# Side-chain swaps in a nanobody against an HMA domain-containing protein

The surface covered by the nanobody (VHH) on its target, an HMA domain-containing protein, ran from one face of a helix across the adjoining loop and strand to the end of the chain.

Target sequence: MSLLSDNIIPGEHGKVFGTNADHETELKQIKNALLKLDGVTEVQINNTIFPKEFTVFTNKMISVEDIETTVIATGFHAIPKALI

Starting nanobody: DVQLVESGGGLVQPGGSLRLSCAASGFTSSIYFMSWFRQAPGKEREFIGAIRWSSGRTYYAVSEKGRFTISRDNSKNTLYLQMNSLRPEDTAVYYCAAIVITESGSFYRSNTYWGQGTLVTVSS

This is the structural model for those sequences.
């Protein structure tokens, strides 16, 4: 069992997710939904790569599953990038 | 040629129950999540809930009041939505969606597939 694979740990690095959202409007919907989660402080979009990625920063431990289900509710998905 | 086919919709009286099914076929890869959404006429699509396929763990929209239950039959690649205590405001087209993962080396790619929808009408 790994807390790092199942959770976003507060700190400098954040956690990277890939997404099937592609257009600016779709990525903004994801970002806005995630920023409503208690403890999410910042969401950085990387739109220079395919598929698009985003990084979630938190000020408390938040599960990867909470991020995944929040994004699913927008009609898109997030998949955590392999752990470093 | 992944396909999702919803069934089980129909006309039901208030207070009634329905069970919707979503059968998935044509897979060349693994299902990651399956989800239920609905869209009433003139309204935006509303998330109902999702299930992580590997574990069967379910997640419901914050607004969900516990009248609906999501389940699956992993052996048949079929998602279910049990709807109880139905109300006229539950009238909508119900859609299933599947997130399907394709692995390529150390990288994941995924696609979301949508069903055609099944109509549920709750009317006295």
């Amino acid at each position: 069992m790994s807390l790092l694979s199942d959770n976003i740990i507060p700190g400098e690095h954040g956690k990277v997710f890939g997404t099937n959202a592609d257009h600016e409007t779709e990525l903004k919907q994801i970002k806005n939904a995630l920023l409503k989660l208690d403890g999410v402080t910042e969401v950085q979009i990387n739109n220079t790569i395919f598929p698009k990625e985003f990084t979630v920063f938190t000020n408390k431990m938040i599960s990867v599953e909470d991020i995944e289900t929040t994004v699913i509710a927008t009609g898109f998905h997030a998949i955590p990038k392999a752990l470093i | 040629d992944v396909q999702l086919v919803e069934s089980g919709g129909g006309l039901v009286q208030p207070g009634g129950s329905l069970r919707l099914s979503c059968a998935a076929s044509g897979f060349t890869s693994s299902i990651y999540f399956m989800s239920w959404f609905r869209q009433a006429p003139g309204k935006e699509r509303e998330f109902i809930g999702a299930i992580r396929w590997s574990s069967g763990r379910t997640y419901y929209a914050v607004s969900e009041k516990g009248r609906f239950t999501i389940s699956r039959d992993n052996s048949k690649n079929t998602l279910y939505l049990q709807m109880n205590s139905l109300r006229p405001e539950d009238t909508a087209v119900y859609y299933c969606a599947a997130i399907v993962i394709t692995e390529s080396g150390s990288f994941y790619r995924s696609n979301t597939y949508w069903g055609q929808g099944t109509l549920v009408t709750v009317s006295s």

Every structure and binding effect described here was computed rather than measured. Residues were numbered sequentially along each chain, without an antibody numbering scheme. Each design was compared with the parent sequence, meaning the best nanobody up to that point.

## 1. S104->V and Y108->F

The predicted affinity of the S104->V, Y108->F variant came out ahead of the starting nanobody's. The start had no reliable binding pose, whereas here F108 in CDR3 rested against target L83, and V104 made no lasting target contact. This comparison could not separate the swaps, and both were carried forward.

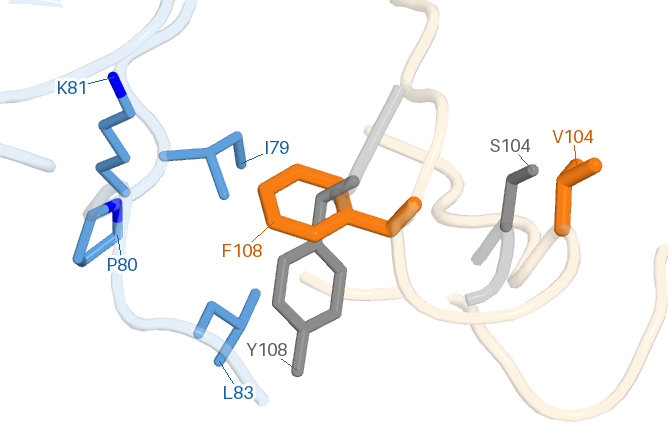
Swaps S104->V and Y108->F, with old side chains in gray, new ones in orange, and target I79, P80, K81 and L83 in blue. These views use one predicted model apiece and draw its polar contacts as dashes; a bond that most other predictions lack is treated as absent in the text.

## 2. T112->E

Incorporating T112->E was predicted to reduce affinity sharply. T112 in CDR3 had hydrogen-bonded to target H77, and the variant could not be placed with confidence. The longer, charged glutamate probably did not fit a site suited to a short hydroxyl side chain. T112 was kept.

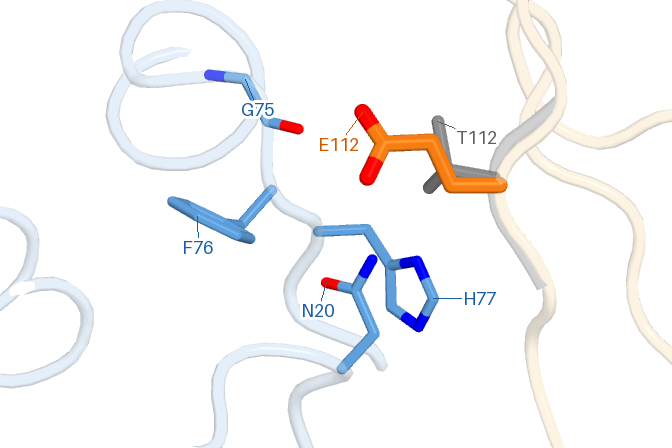
T112->E overlaid on the parent pose, with target N20, G75, F76 and H77.

## 3. F33->H

Variant F33->H behaved in the model as a severely compromised binder. F33 in CDR1 had lain against E68 and I72 of the target helix, and no dependable pose remained with histidine. A smaller, more polar ring may have covered the isoleucine poorly. The swap was dropped.

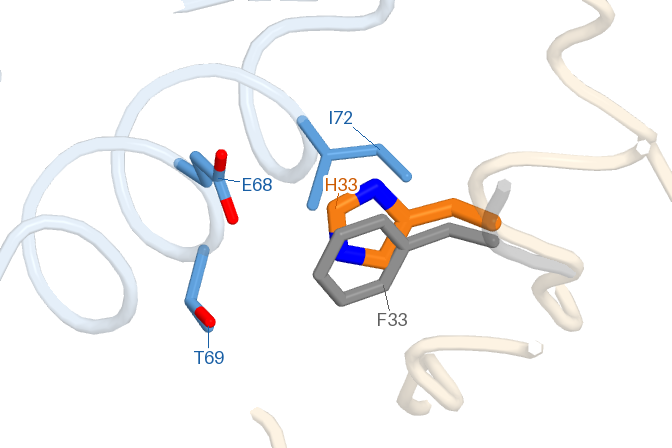
F33->H with target E68, T69 and I72.

## 4. F33->N

Given F33->N, the model expected greatly diminished binding. Asparagine offered no ring to replace the phenylalanine against target E68 and I72, and the pose became uncertain, plausibly through loss of nonpolar surface. The parent sequence stood.

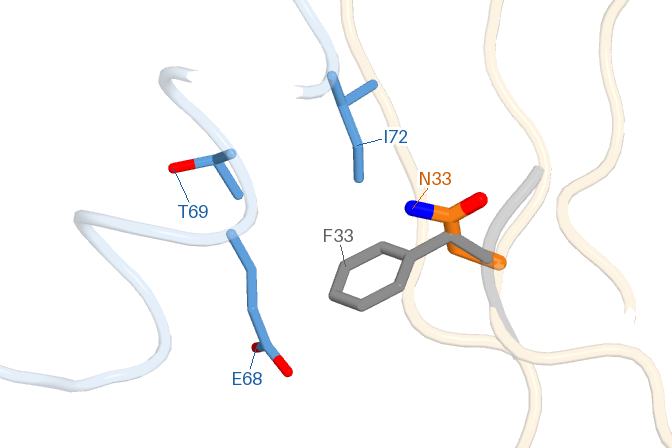
F33->N overlaid on the parent pose, with target E68, T69 and I72.

## 5. R52->Y

Variant R52->Y gave a large predicted affinity loss. R52 in CDR2 had formed salt bridges with target E65 and E68, and the variant had no settled pose. Either the missing charge or the rigid ring beside this acidic patch could have been responsible. R52 was retained.

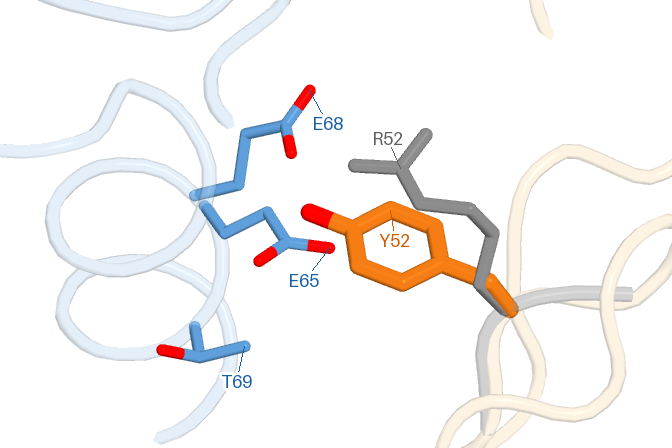
R52->Y overlaid on the parent pose, with target E65, E68 and T69.

## 6. F33->D

Set against the parent sequence, the F33->D variant came out far behind in computed affinity. Packing against target E68 and I72 gave way to an unresolved pose. Aspartate would have put negative charge beside a glutamate and a hydrophobic side chain, a likely mismatch with both. It was not adopted.

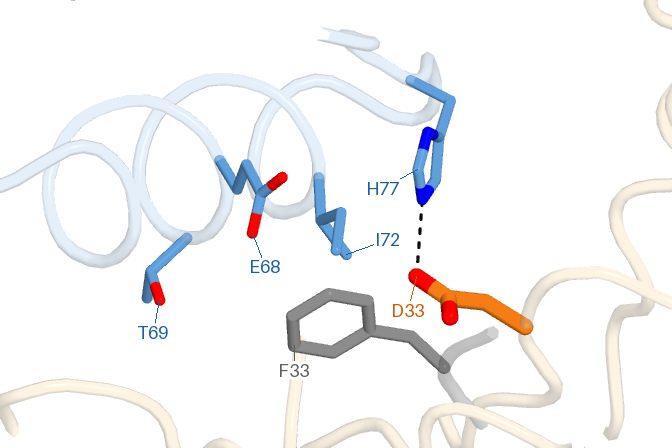
F33->D with target E68, T69, I72 and H77.

## 7. S35->Y

Incorporating S35->Y was expected to cut affinity steeply. S35 in CDR1 had only grazed target I72, yet tyrosine left no credible pose. The serine probably occupied a space too tight for a ring, so a light contact need not mean spare room. S35 stayed.

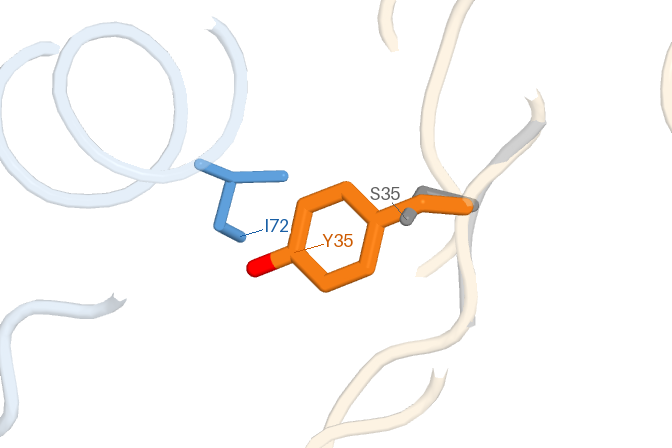
S35->Y overlaid on the parent pose, with target I72.

## 8. S110->I

Variant S110->I was modelled as a much poorer binder. S110 in CDR3 had hydrogen-bonded to target H77, and the variant lacked a reliable pose. Isoleucine removed the hydroxyl and added branched bulk. Together with design 2, this suggested that small polar partners suited the histidine. S110 was kept.

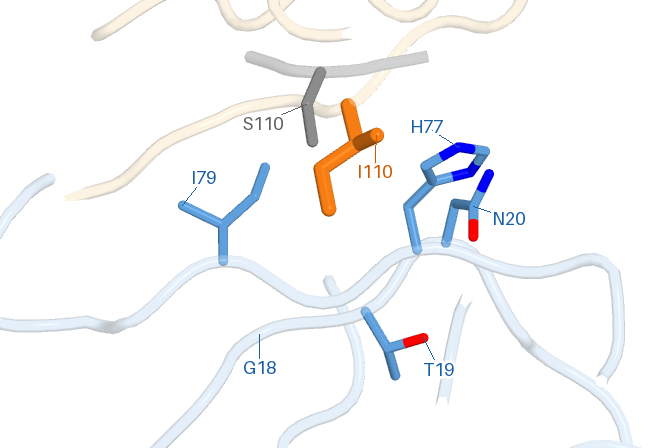
S110->I with target G18, T19, N20, H77 and I79.

## 9. R57->A and I99->W

With R57->A and I99->W, the model expected far weaker binding. R57 in CDR2 had packed and formed a salt bridge with target E65, while I99 in CDR3 had sat against target I72 and H77. The variant could not be confidently positioned. Lost charge, crowding by tryptophan or both may have contributed, and neither swap was kept.

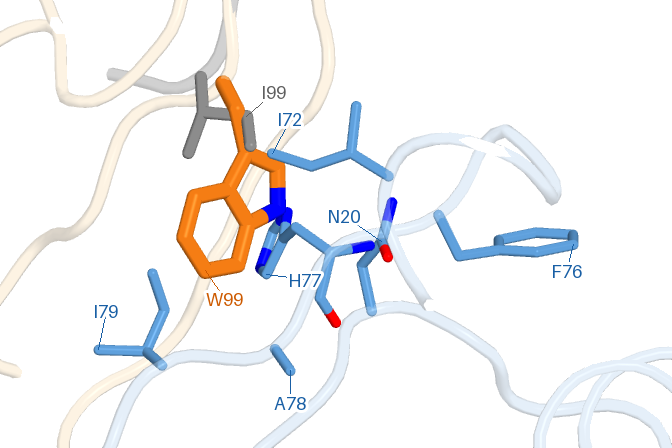
I99->W overlaid on the parent pose, with target N20, I72, F76, H77, A78 and I79.

## 10. F33->W

Variant F33->W gave a large predicted affinity gain. Where phenylalanine had touched target E68 and I72, tryptophan also reached target E65 and T69 and hydrogen-bonded to E68. Its broad ring and NH donor appeared well matched to this partly hydrophobic, partly acidic helix face.

Elsewhere, binder F37 gained packing against target I72, and binder S110 against target H77. Binder R52 lost its salt bridges to target E65 and E68, so their loss alone may not have explained design 5. W33 entered the parent sequence.

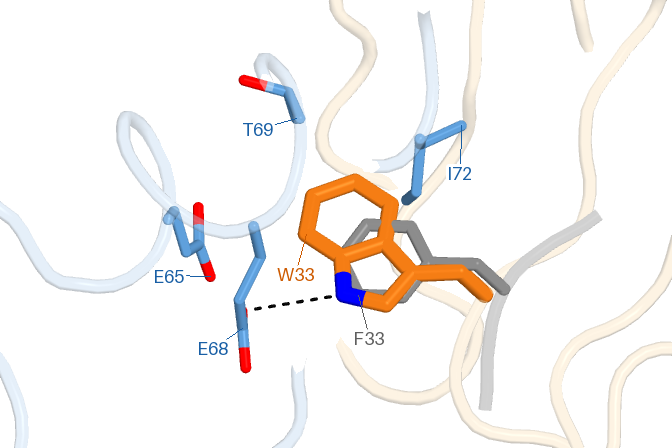
F33->W with target E65, E68, T69 and I72.

## 11. I101->L

The modelled affinity of the I101->L variant came out ahead of the parent sequence's. I101 in CDR3 had packed against target I79, which leucine only brushed, so the local contact did not explain the result. However, binder F107 now met target I84, and binder F108 formed a backbone-to-backbone hydrogen bond with target L83. The altered branching may have let the loop settle against the target's C-terminus. L101 was carried forward.

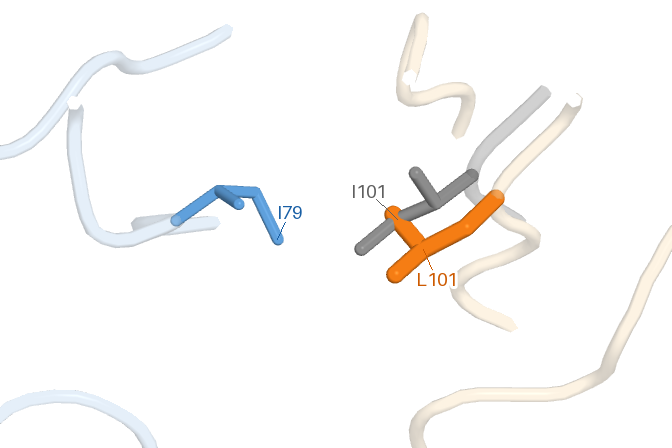
I101->L with target I79.

## 12. V104->S

Incorporating V104->S was predicted to leave affinity about the same. Neither residue held a steady target contact. This reversion suggested that Y108->F had supplied the gain in design 1, although the surrounding sequence had since changed. V104 remained.

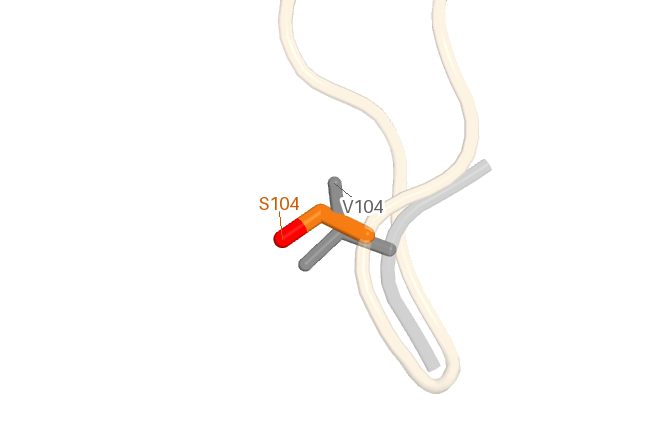
V104->S, with no target residue near enough to be drawn.

## 13. F107->Y

Variant F107->Y behaved in the model as a binder roughly equivalent to the parent sequence. Either ring at this CDR3 position lay against target I84, and the added hydroxyl seemed to matter little. F107 was retained.

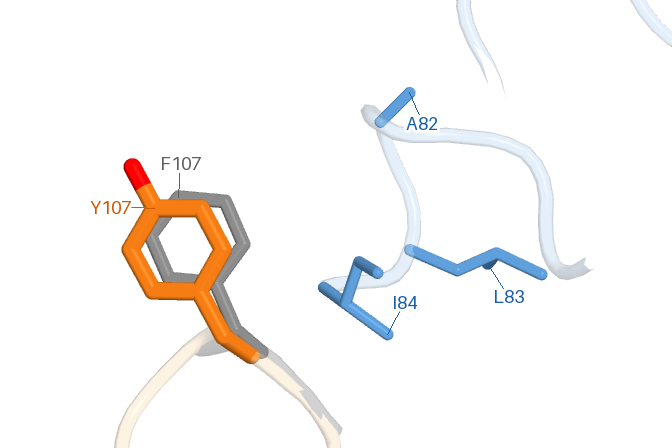
F107->Y with target A82, L83 and I84.

## 14. F108->I

Given F108->I, the model expected essentially unaltered binding. Isoleucine kept the packing against target L83 and reached target I84, but lacked the backbone hydrogen bond. Binder L101 gained packing against target I79, while binder F107 lost its contact with target I84. These changes may have offset one another, and F108 stayed.

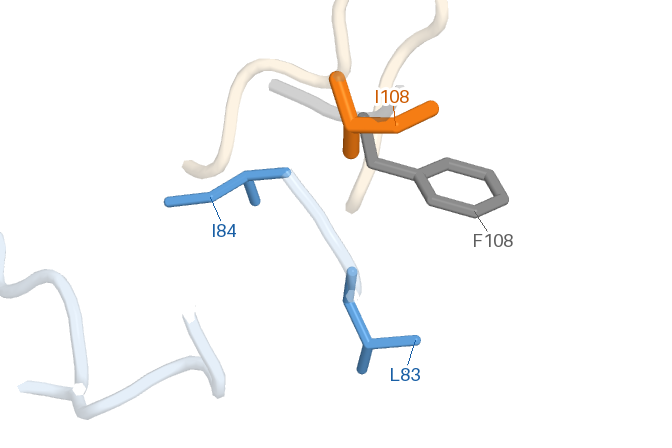
F108->I with target L83 and I84.

## 15. W33->Y

Variant W33->Y gave approximate parity in predicted affinity. Tyrosine no longer reached target E65, but it covered target E68, T69 and I72 and preserved the hydrogen bond to E68, presumably through its hydroxyl. The salt bridge to target E65 passed from binder R57 to R52. W33 was kept.

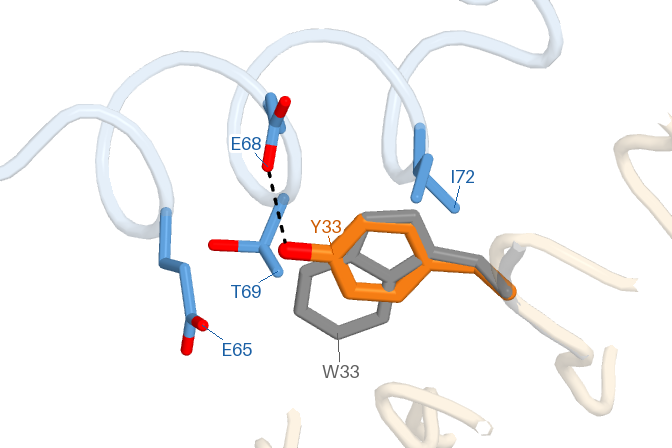
W33->Y with target E65, E68, T69 and I72.

## 16. W33->F and F107->Y

The computed affinity of the W33->F, F107->Y variant fell far behind that of the parent sequence. F33 still covered target E68, T69 and I72, but lost the E65 contact and the hydrogen bond to E68. Y107 only skimmed target I84, against which F107 had packed. Binder F37 lost its packing against target I72, while binder R52 regained a salt bridge to target E68.

Because F107->Y alone had been neutral, position 33 was the likelier cause. Designs 10 and 15 pointed to its missing hydrogen bond in particular. Neither swap was adopted.

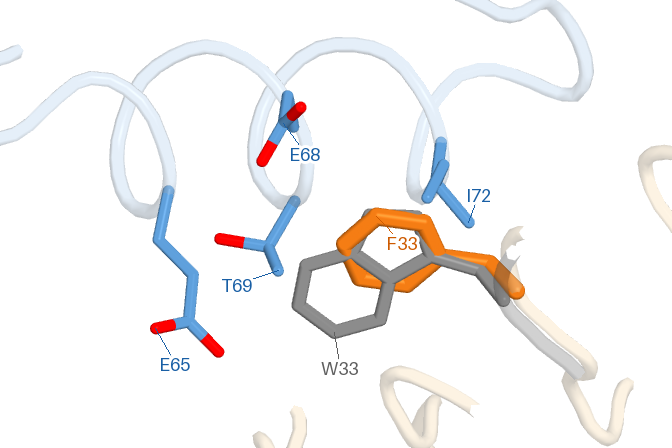
W33->F with target E65, E68, T69 and I72.

## What the predictions favored

The best sequence overall was design 11, which carried F33->W, I101->L, S104->V and Y108->F and was predicted to bind far better than the start.

Final nanobody: DVQLVESGGGLVQPGGSLRLSCAASGFTSSIYWMSWFRQAPGKEREFIGAIRWSSGRTYYAVSEKGRFTISRDNSKNTLYLQMNSLRPEDTAVYYCAAIVLTEVGSFFRSNTYWGQGTLVTVSS

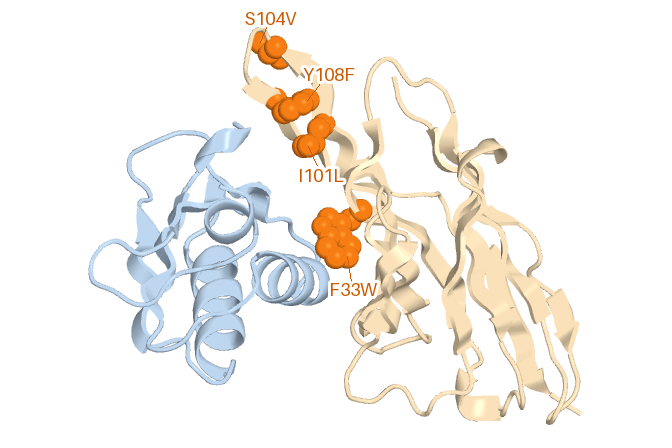
The final complex, with the target in pale blue, the binder in pale orange and side chains that differ from the start as orange spheres.

Against the target helix, the predictions favored a large aromatic at binder position 33 that could both cover target I72 and donate a hydrogen bond to target E68. Tryptophan and tyrosine served about equally, phenylalanine fared much worse, and histidine, asparagine and aspartate were worse still. Nearby, binder Y32 hydrogen-bonded to target E68, binder R57 and Y59 engaged target E65, and arginine was preferred to tyrosine at binder position 52.

In the middle of the site, binder I99 and the framework aromatics F37, F47 and W114 supplied hydrophobic cover around target I72, A73 and G75, although none was varied alone. Target H77 was best served by the small hydroxyl residues at binder positions 110 and 112.

Target L83 and I84 appeared more tolerant, accepting phenylalanine or tyrosine at binder position 107 and phenylalanine or isoleucine at 108. In the same loop, leucine was favored over isoleucine at 101, and serine and valine were interchangeable at 104. The changes to avoid in the binder were small polar or acidic residues at 33, a bulky ring at 35 or 52, and larger side chains lacking the hydroxyl at 110 and 112.